The target is the HTH LytTR-type domain-containing protein from Flavobacteriales bacterium.

Target sequence: MCDEAVFVRDGTQHVRVQVNDILYIEADDNSAHLHTTQRSYTVPRMLKDILDELPAGRLERVHRSYAVNLECVKAISDNGLHVGERWLPIGRHFKGQVMTKLRLL

Starting minibinder sequence: QPLTPSQLRMYRYGSRFLQRMRSELAIKTEAERRLKALDRQLLAEARTPNQVFGLIMNFLDESNEEFRRRFRRLVKAVRRRFAHWQHHQ

Here is the predicted structure of the unmutated complex.
Amino acid sequence: MCDEAVFVRDGTQHVRVQVNDILYIEADDNSAHLHTTQRSYTVPRMLKDILDELPAGRLERVHRSYAVNLECVKAISDNGLHVGERWLPIGRHFKGQVMTKLRLL
Amino acid sequence: QPLTPSQLRMYRYGSRFLQRMRSELAIKTEAERRLKALDRQLLAEARTPNQVFGLIMNFLDESNEEFRRRFRRLVKAVRRRFAHWQHHQ
């Protein structure tokens, strides 16, 4: 609906990050890497916990290790998503809900 | 029909990660069964590095928590390797 933002800790500051600028999030143990149009941030939170803080429906979990802003997906191939400069796999248990949200013609 | 040289190269590329898992596991029948299944998937389906990445990541995602904990470093290596490849193609 409206543009929303979160504040991400980066050193001694919290930096404002627009949710629309988040391309994807990659889980990494007890942390996650937040990849945005500007740069990447490392957040000491689990992927699930980060998604719980974001507005509902803005990022879609597509794999145990990845959540993706589906509006930023450039293409779909080989059971995966092209987003930013990455291709990220869609996990088997996530495929149904992901495909429902992609408007495939 | 026999694999093309490109398909065989992709299979071998993916198989390196499987070999690392094999070399680190205690001999367990279930783990061997799962790794043999991954080997068959790599042979049958891997045609691009993205497909190799996807097959390995989905295999790890479908593993139990103990397996994922044991191979935590391998998971990180796989992610770094394919991110590097994706950035430099």

Every structure and every effect on binding described here was computed, not measured.

## Design 1: M57N

When M57N was introduced into the starting sequence, predicted binding declined. Met57, on binder helix 3, had rested against His63 on a target strand. The variant could not be placed reliably on the target, so its contacts were unknown. Asparagine is shorter and more polar than methionine, and plausibly covered the histidine ring less well.

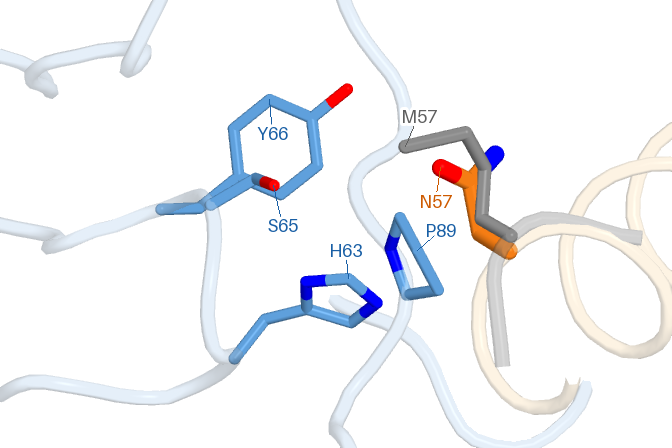
M57N is shown with the old side chain in gray, the new one in orange, and target His63, Ser65, Tyr66 and Pro89 in blue. The close-ups each come from a single predicted structure, whose polar contacts are dashed; only those that persist from model to model count as bonds in the text.

## Design 2: E62Q+K76Y

Next to the parent sequence, still the starting one, the E62Q+K76Y variant was predicted to bind worse. Binder Glu62 on helix 3 had formed a salt bridge with target Arg92, and binder Lys76 on helix 4 with target Asp29. Both replacements were neutral, so lost charge pairing was a likely cause, but no dependable complex emerged and the mutations' effects could not be separated.

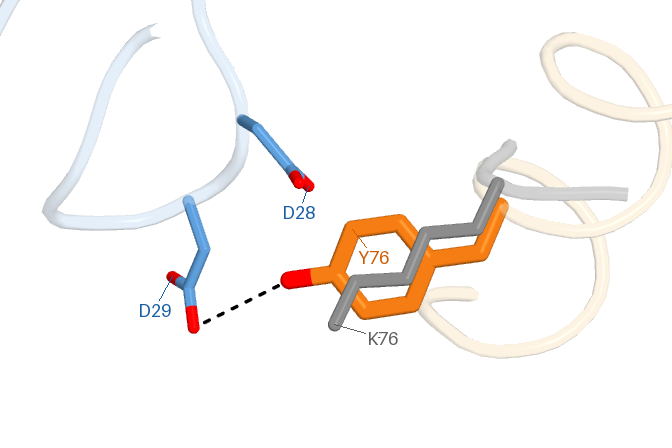
K76Y is shown with target Asp28 and Asp29.

## Design 3: N58A+R79E

Relative to the parent sequence, N58A+R79E was expected to bind worse. Binder Asn58 on helix 3 had hydrogen bonded to target His63 and the backbone of Ile90. Binder Arg79 on helix 4 had formed salt bridges with target Glu26 and Asp28. Alanine's side chain cannot hydrogen bond, and glutamate would face like charges. Either could have hurt, although the variant's position on the target was too uncertain to tell.

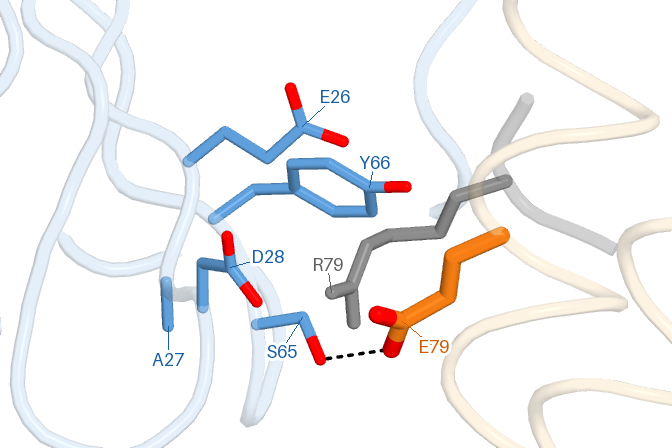
R79E is shown with target Glu26, Ala27, Asp28, Ser65 and Tyr66.

## Design 4: A44K

Given A44K, the binder was predicted to bind about as before, and the mutation was not kept. Neither alanine nor lysine at this helix 2 position made lasting contact with the target, so the added charge apparently found no partner.

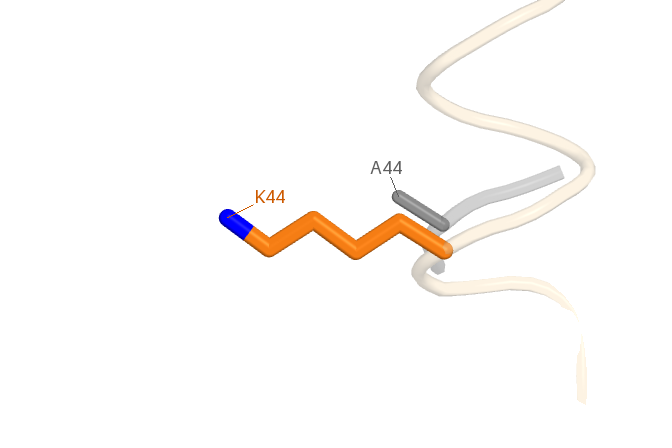
A44K is shown with no target residue near enough to draw.

## Design 5: K28F+F71L

When K28F+F71L was introduced, predicted binding improved greatly, and this design became the parent sequence. Binder position 28 lay in a loop and position 71 on helix 4, and neither engaged the target steadily before or after. Elsewhere, the backbone of binder Met57 gained a hydrogen bond to target His63. The mutations may have adjusted how the binder's helices sat together, but direct contacts did not explain so large a gain, and neither mutation could be credited alone.

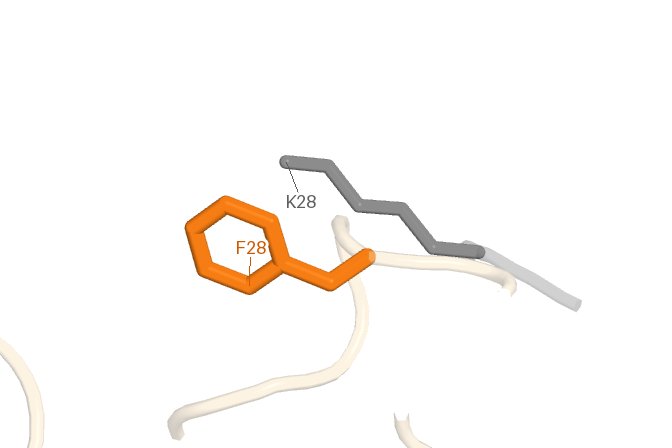
K28F is shown with no target residue within drawing range.

## Design 6: H87R

Next to the new parent sequence, the H87R variant was predicted to bind better, and it was carried forward, so the parent sequence now held K28F+F71L+H87R. On helix 4, binder His87 had only grazed target Glu85. The arginine lay close to target Arg86, where like charges would ordinarily repel. The contacts therefore left the improvement unexplained.

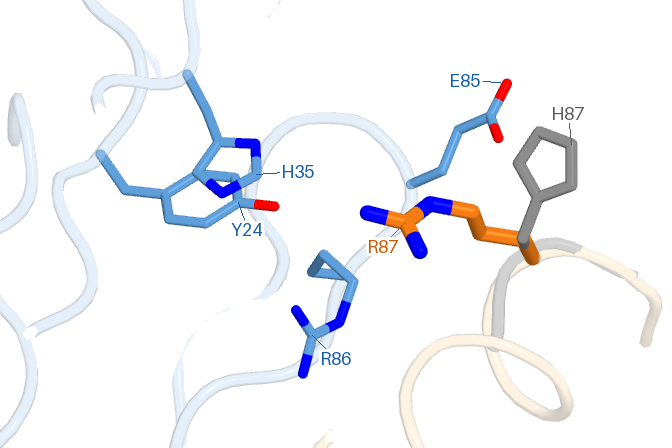
H87R is shown with target Tyr24, His35, Glu85 and Arg86.

## Design 7: S23A+Q51S

Relative to the parent sequence, S23A+Q51S was computed to bind far worse. Binder position 23, on helix 1, had no persistent target contact with either side chain. Binder Gln51, on helix 3, had lain against Asp78 in a target loop and hydrogen bonded to it, whereas serine was apparently too short to reach.

Binder Thr48 picked up a hydrogen bond to that aspartate, and binder Arg79 gained hydrogen bonds to target Ser65 and the Ala27 backbone. However, binder Met57, Arg79 and Ala83 lost their packing against target His63, Glu26 and Arg86, respectively, suggesting a wider loosening.

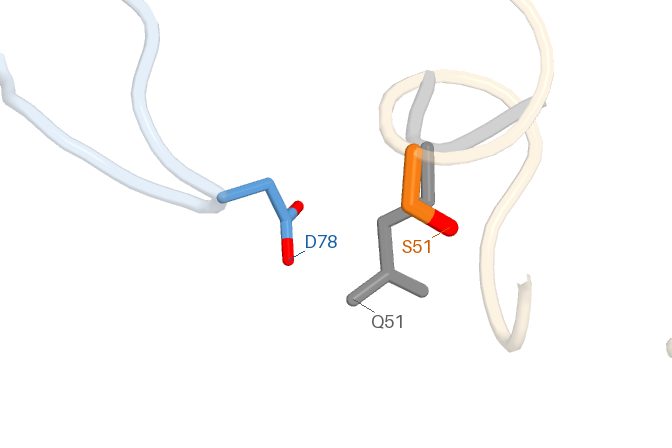
Q51S is shown with target Asp78.

## Design 8: Q1M

With Q1M, the binder was expected to bind much the same, and the parent sequence stayed. The binder's first residue lay in a loop and held no stable contact with the target as either glutamine or methionine, which probably made its polarity unimportant.

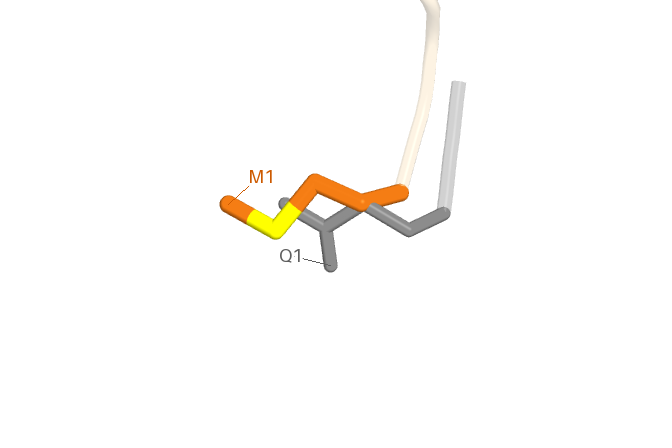
Q1M is shown with no target residue close enough to appear.

## Design 9: Q51S+R81E

When Q51S+R81E was introduced into the parent sequence, predicted binding declined. Serine again gave up the hydrogen bond and packing with target Asp78. Binder position 81, on helix 4, made no sustained target contact with either charge, and binder Arg79 gained a hydrogen bond to the target's Ala27 backbone. The shared loss in this design and design 7 suggested that binder Gln51 mattered, although Q51S was not tested alone.

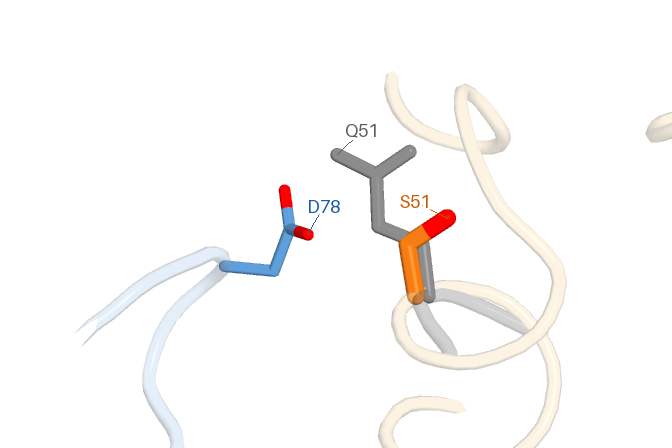
Q51S is shown beside target Asp78.

## Design 10: I27G+E65P

Relative to the parent sequence, I27G+E65P was predicted to bind about the same and was not adopted. Neither binder position, 27 in a loop or 65 on helix 4, touched the target consistently before or after. Glycine frees a backbone and proline constrains it, yet the pair was tolerated. The hydrogen bond from binder Arg79 to the target's Ala27 backbone reappeared without evident benefit.

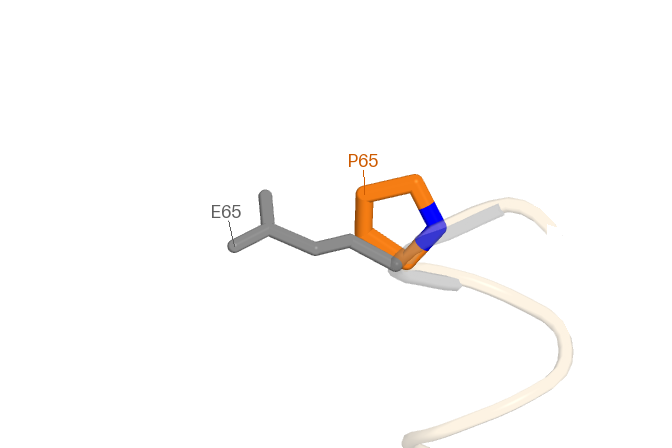
E65P is shown with no target residue near enough to draw.

## Design 11: N50L

Given N50L, the binder was expected to bind far worse. Binder Asn50, on helix 3, had leaned on Trp87 in a target strand, and leucine did likewise. Elsewhere, binder Arg79 lost its salt bridge to target Asp28 while gaining hydrogen bonds to target Ser65 and the Ala27 backbone. Leucine would normally suit an aromatic neighbor, so the local contact did not explain the drop. The lost charge pair may have contributed.

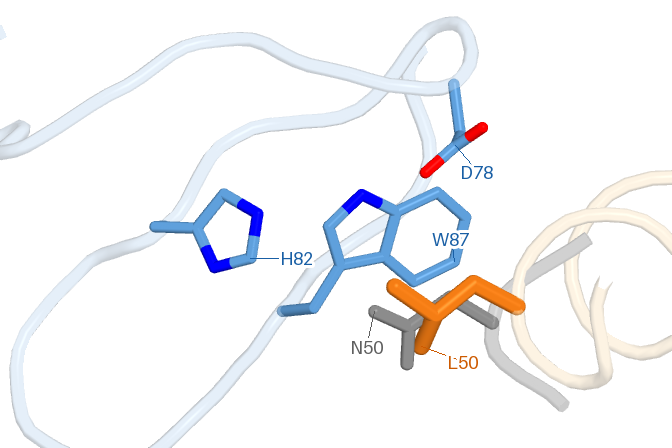
N50L is shown with target Asp78, His82 and Trp87.

## Design 12: R79F

When R79F was introduced into the parent sequence, predicted binding fell sharply. Phenylalanine still lay against target Glu26 but could not reproduce arginine's salt bridges to Glu26 and Asp28. Binder Arg72 and Lys76 also lost their salt bridges to target Asp29, and binder Gln51 its hydrogen bond to target Asp78. New packing of binder Phe82 against target Trp87 did not compensate. This acidic stretch of the target seemed to need positive charge more than bulk.

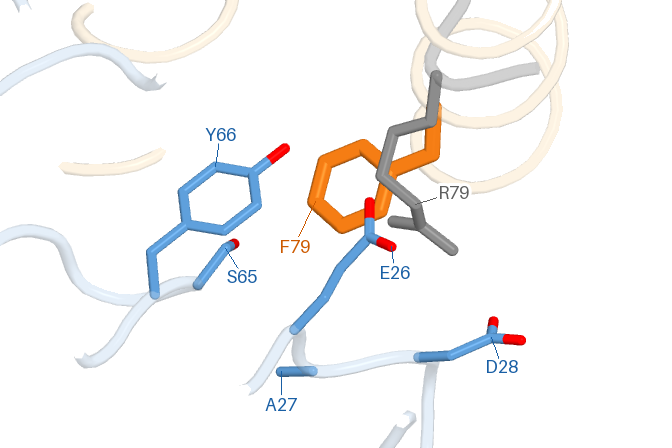
R79F is shown with target Glu26, Ala27, Asp28, Ser65 and Tyr66.

## Design 13: N50W+Q86I

Next to the parent sequence, the N50W+Q86I variant was predicted to bind far worse. Tryptophan at binder position 50 kept the contact with target Trp87, added packing against His82 and Asp78, and hydrogen bonded to the latter. Binder Arg79 again gained hydrogen bonds to target Ser65 and the Ala27 backbone.

On helix 4, binder Gln86 had nestled against target Arg86 and Trp87, hydrogen bonding to the arginine and to the tryptophan's backbone. Isoleucine merely brushed target Glu85 and Trp87. Losing that polar anchor may have outweighed the added contacts, though the bulky tryptophan could also have been harmful.

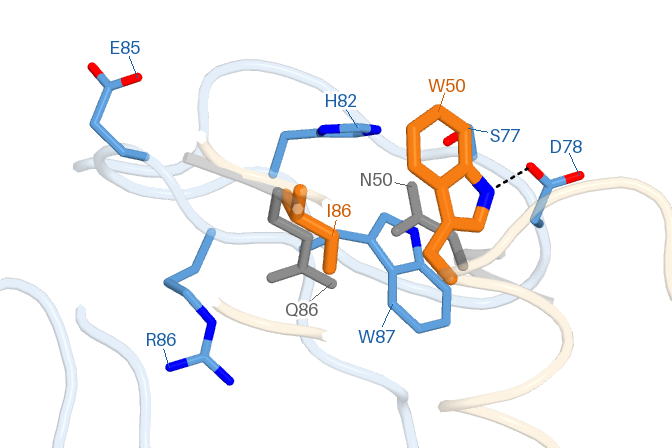
N50W+Q86I is shown with target Ser77, Asp78, His82, Glu85, Arg86 and Trp87.

## Design 14: G54Y+Q86D

Relative to the parent sequence, G54Y+Q86D was computed to bind far worse. Binder Gly54, on helix 3, had only skimmed target Trp87 and Pro89, while tyrosine pressed against both and against target Asn79. Binder Asp86 retained glutamine's packing and its bond to the target backbone, and exchanged the hydrogen bond with target Arg86 for a salt bridge.

Elsewhere, binder Gln51 and Asn58 lost their hydrogen bonds to target Asp78 and His63, while binder Asn58 and Arg79 gained bonds to the backbones of target Arg92 and Ala27, respectively. A large ring in place of glycine may have displaced helix 3, but the pair did not isolate that effect.

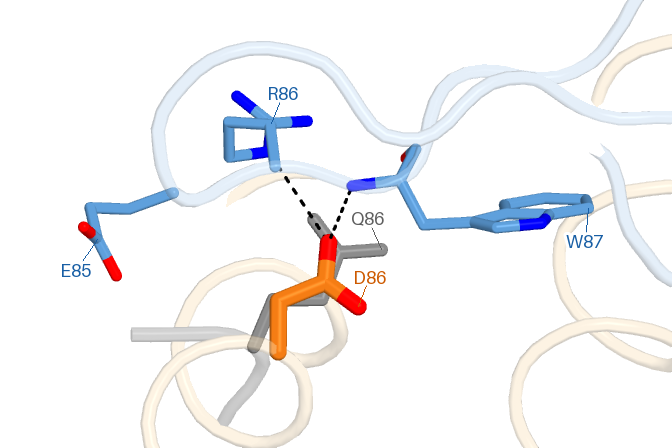
Q86D is shown with target Glu85, Arg86 and Trp87.

## Design 15: A83W

With A83W, the binder was expected to bind worse. Binder Ala83, on helix 4, already sat against target Arg86, and tryptophan kept that contact without finding another partner. Binder Arg79 once more bonded to the target's Ala27 backbone. Tryptophan can stack well on arginine, so the contacts gave no clear cause, though a small side chain perhaps fitted more easily.

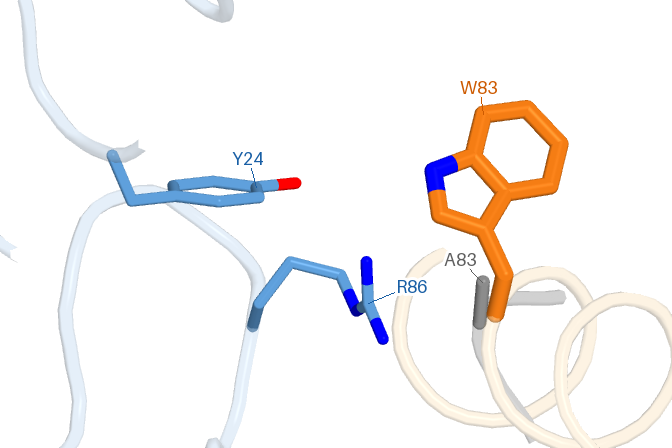
A83W is shown with target Tyr24 and Arg86.

## Design 16: E65P

When E65P alone was introduced, predicted binding held roughly steady, and the parent sequence was retained. As in design 10, neither side chain engaged the target, and binder Arg79 gained its bond to the target's Ala27 backbone. Proline may have been tolerated because it sat near the start of helix 4, where its inability to donate a backbone hydrogen bond costs little.

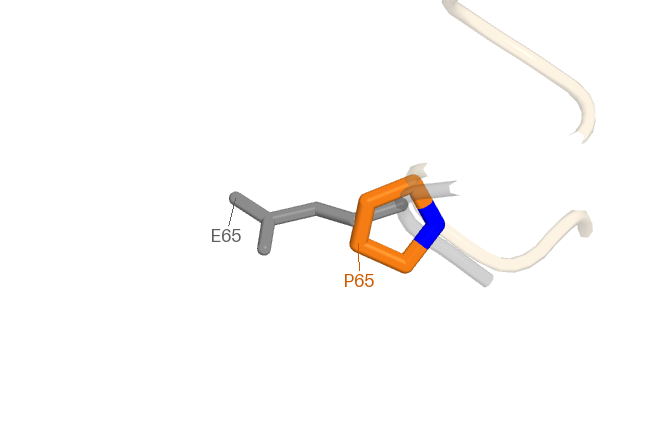
E65P is shown with no target residue within drawing range.

## Design 17: E45Q

When the parent sequence received E45Q, computed binding stayed about level, and the mutation was not kept. Neither glutamate nor glutamine at this helix 2 position formed a lasting target contact. As at neighboring binder position 44, charge seemed to matter little.

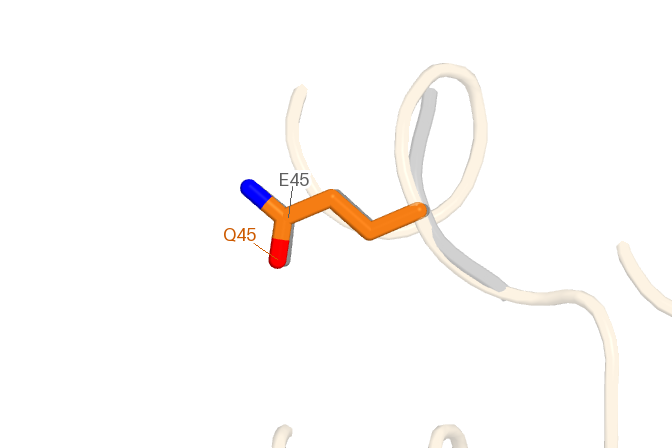
E45Q is shown with no target residue close enough to appear.

## Design 18: R79L

Next to the parent sequence, the R79L variant was predicted to bind far worse. Leucine made only glancing contact with target Glu26 and Tyr66, and the salt bridges to target Glu26 and Asp28 disappeared. Binder Phe82 settled against target Trp87, while binder Ala83 lost its packing with target Arg86. Aliphatic and aromatic replacements had now fared similarly, supporting the inference that this position needed arginine's charge and reach.

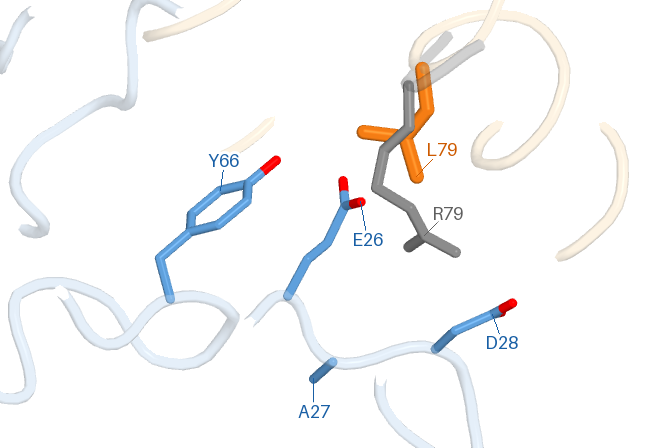
R79L is shown with target Glu26, Ala27, Asp28 and Tyr66.

## What the predictions favored

The best design overall was design 6, carrying K28F+F71L+H87R, and it was predicted to bind far better than the starting minibinder.

Final sequence: QPLTPSQLRMYRYGSRFLQRMRSELAIFTEAERRLKALDRQLLAEARTPNQVFGLIMNFLDESNEEFRRRLRRLVKAVRRRFAHWQRHQ

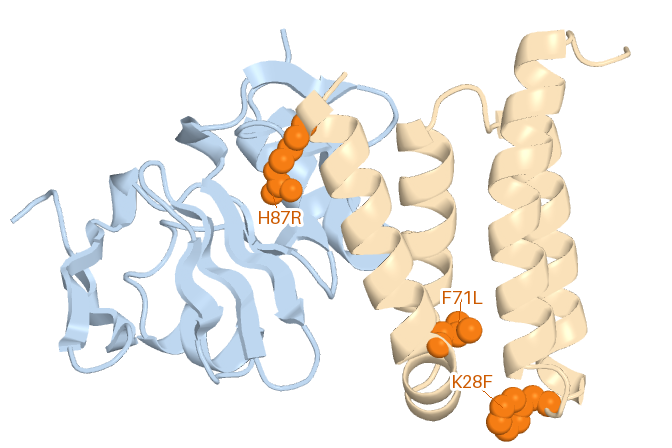
The whole final complex is shown with the target in pale blue, the binder in pale orange, and the side chains changed by K28F+F71L+H87R as orange spheres.

The predictions favored an interface carried by binder helices 3 and 4. On helix 4, long, positive side chains at positions 72, 76 and 79 met the target's acidic Glu26, Asp28 and Asp29, with the clearest evidence for Arg79. Farther along the binder, a small Ala83 suited target Arg86, and a polar Gln86 hydrogen bonded to that arginine and the target's Trp87 backbone. Binder Arg87 was preferred to histidine, and binder Phe28 and Leu71 were favored together, for reasons their contacts did not reveal.

On helix 3, the favored arrangement placed Asn50 against target Trp87, with hydrophobic Phe53 and Met57 covering target Trp87, Pro89 and His63. The binder's amides Gln51 and Asn58 hydrogen bonded to target Asp78 and His63, and its acidic Asp61 and Glu62 met target Arg64 and Arg92, respectively.

The predictions argued against hydrophobic replacements for binder Asn50 or Arg79, a short polar residue at 57, and bulk at 83. Paired mutations also cautioned, less directly, against shortening Gln51 or Asn58, neutralizing Glu62 or Lys76, enlarging Gly54, or replacing Gln86. Extra contacts brought no predicted benefit when existing salt bridges and hydrogen bonds were lost along the way.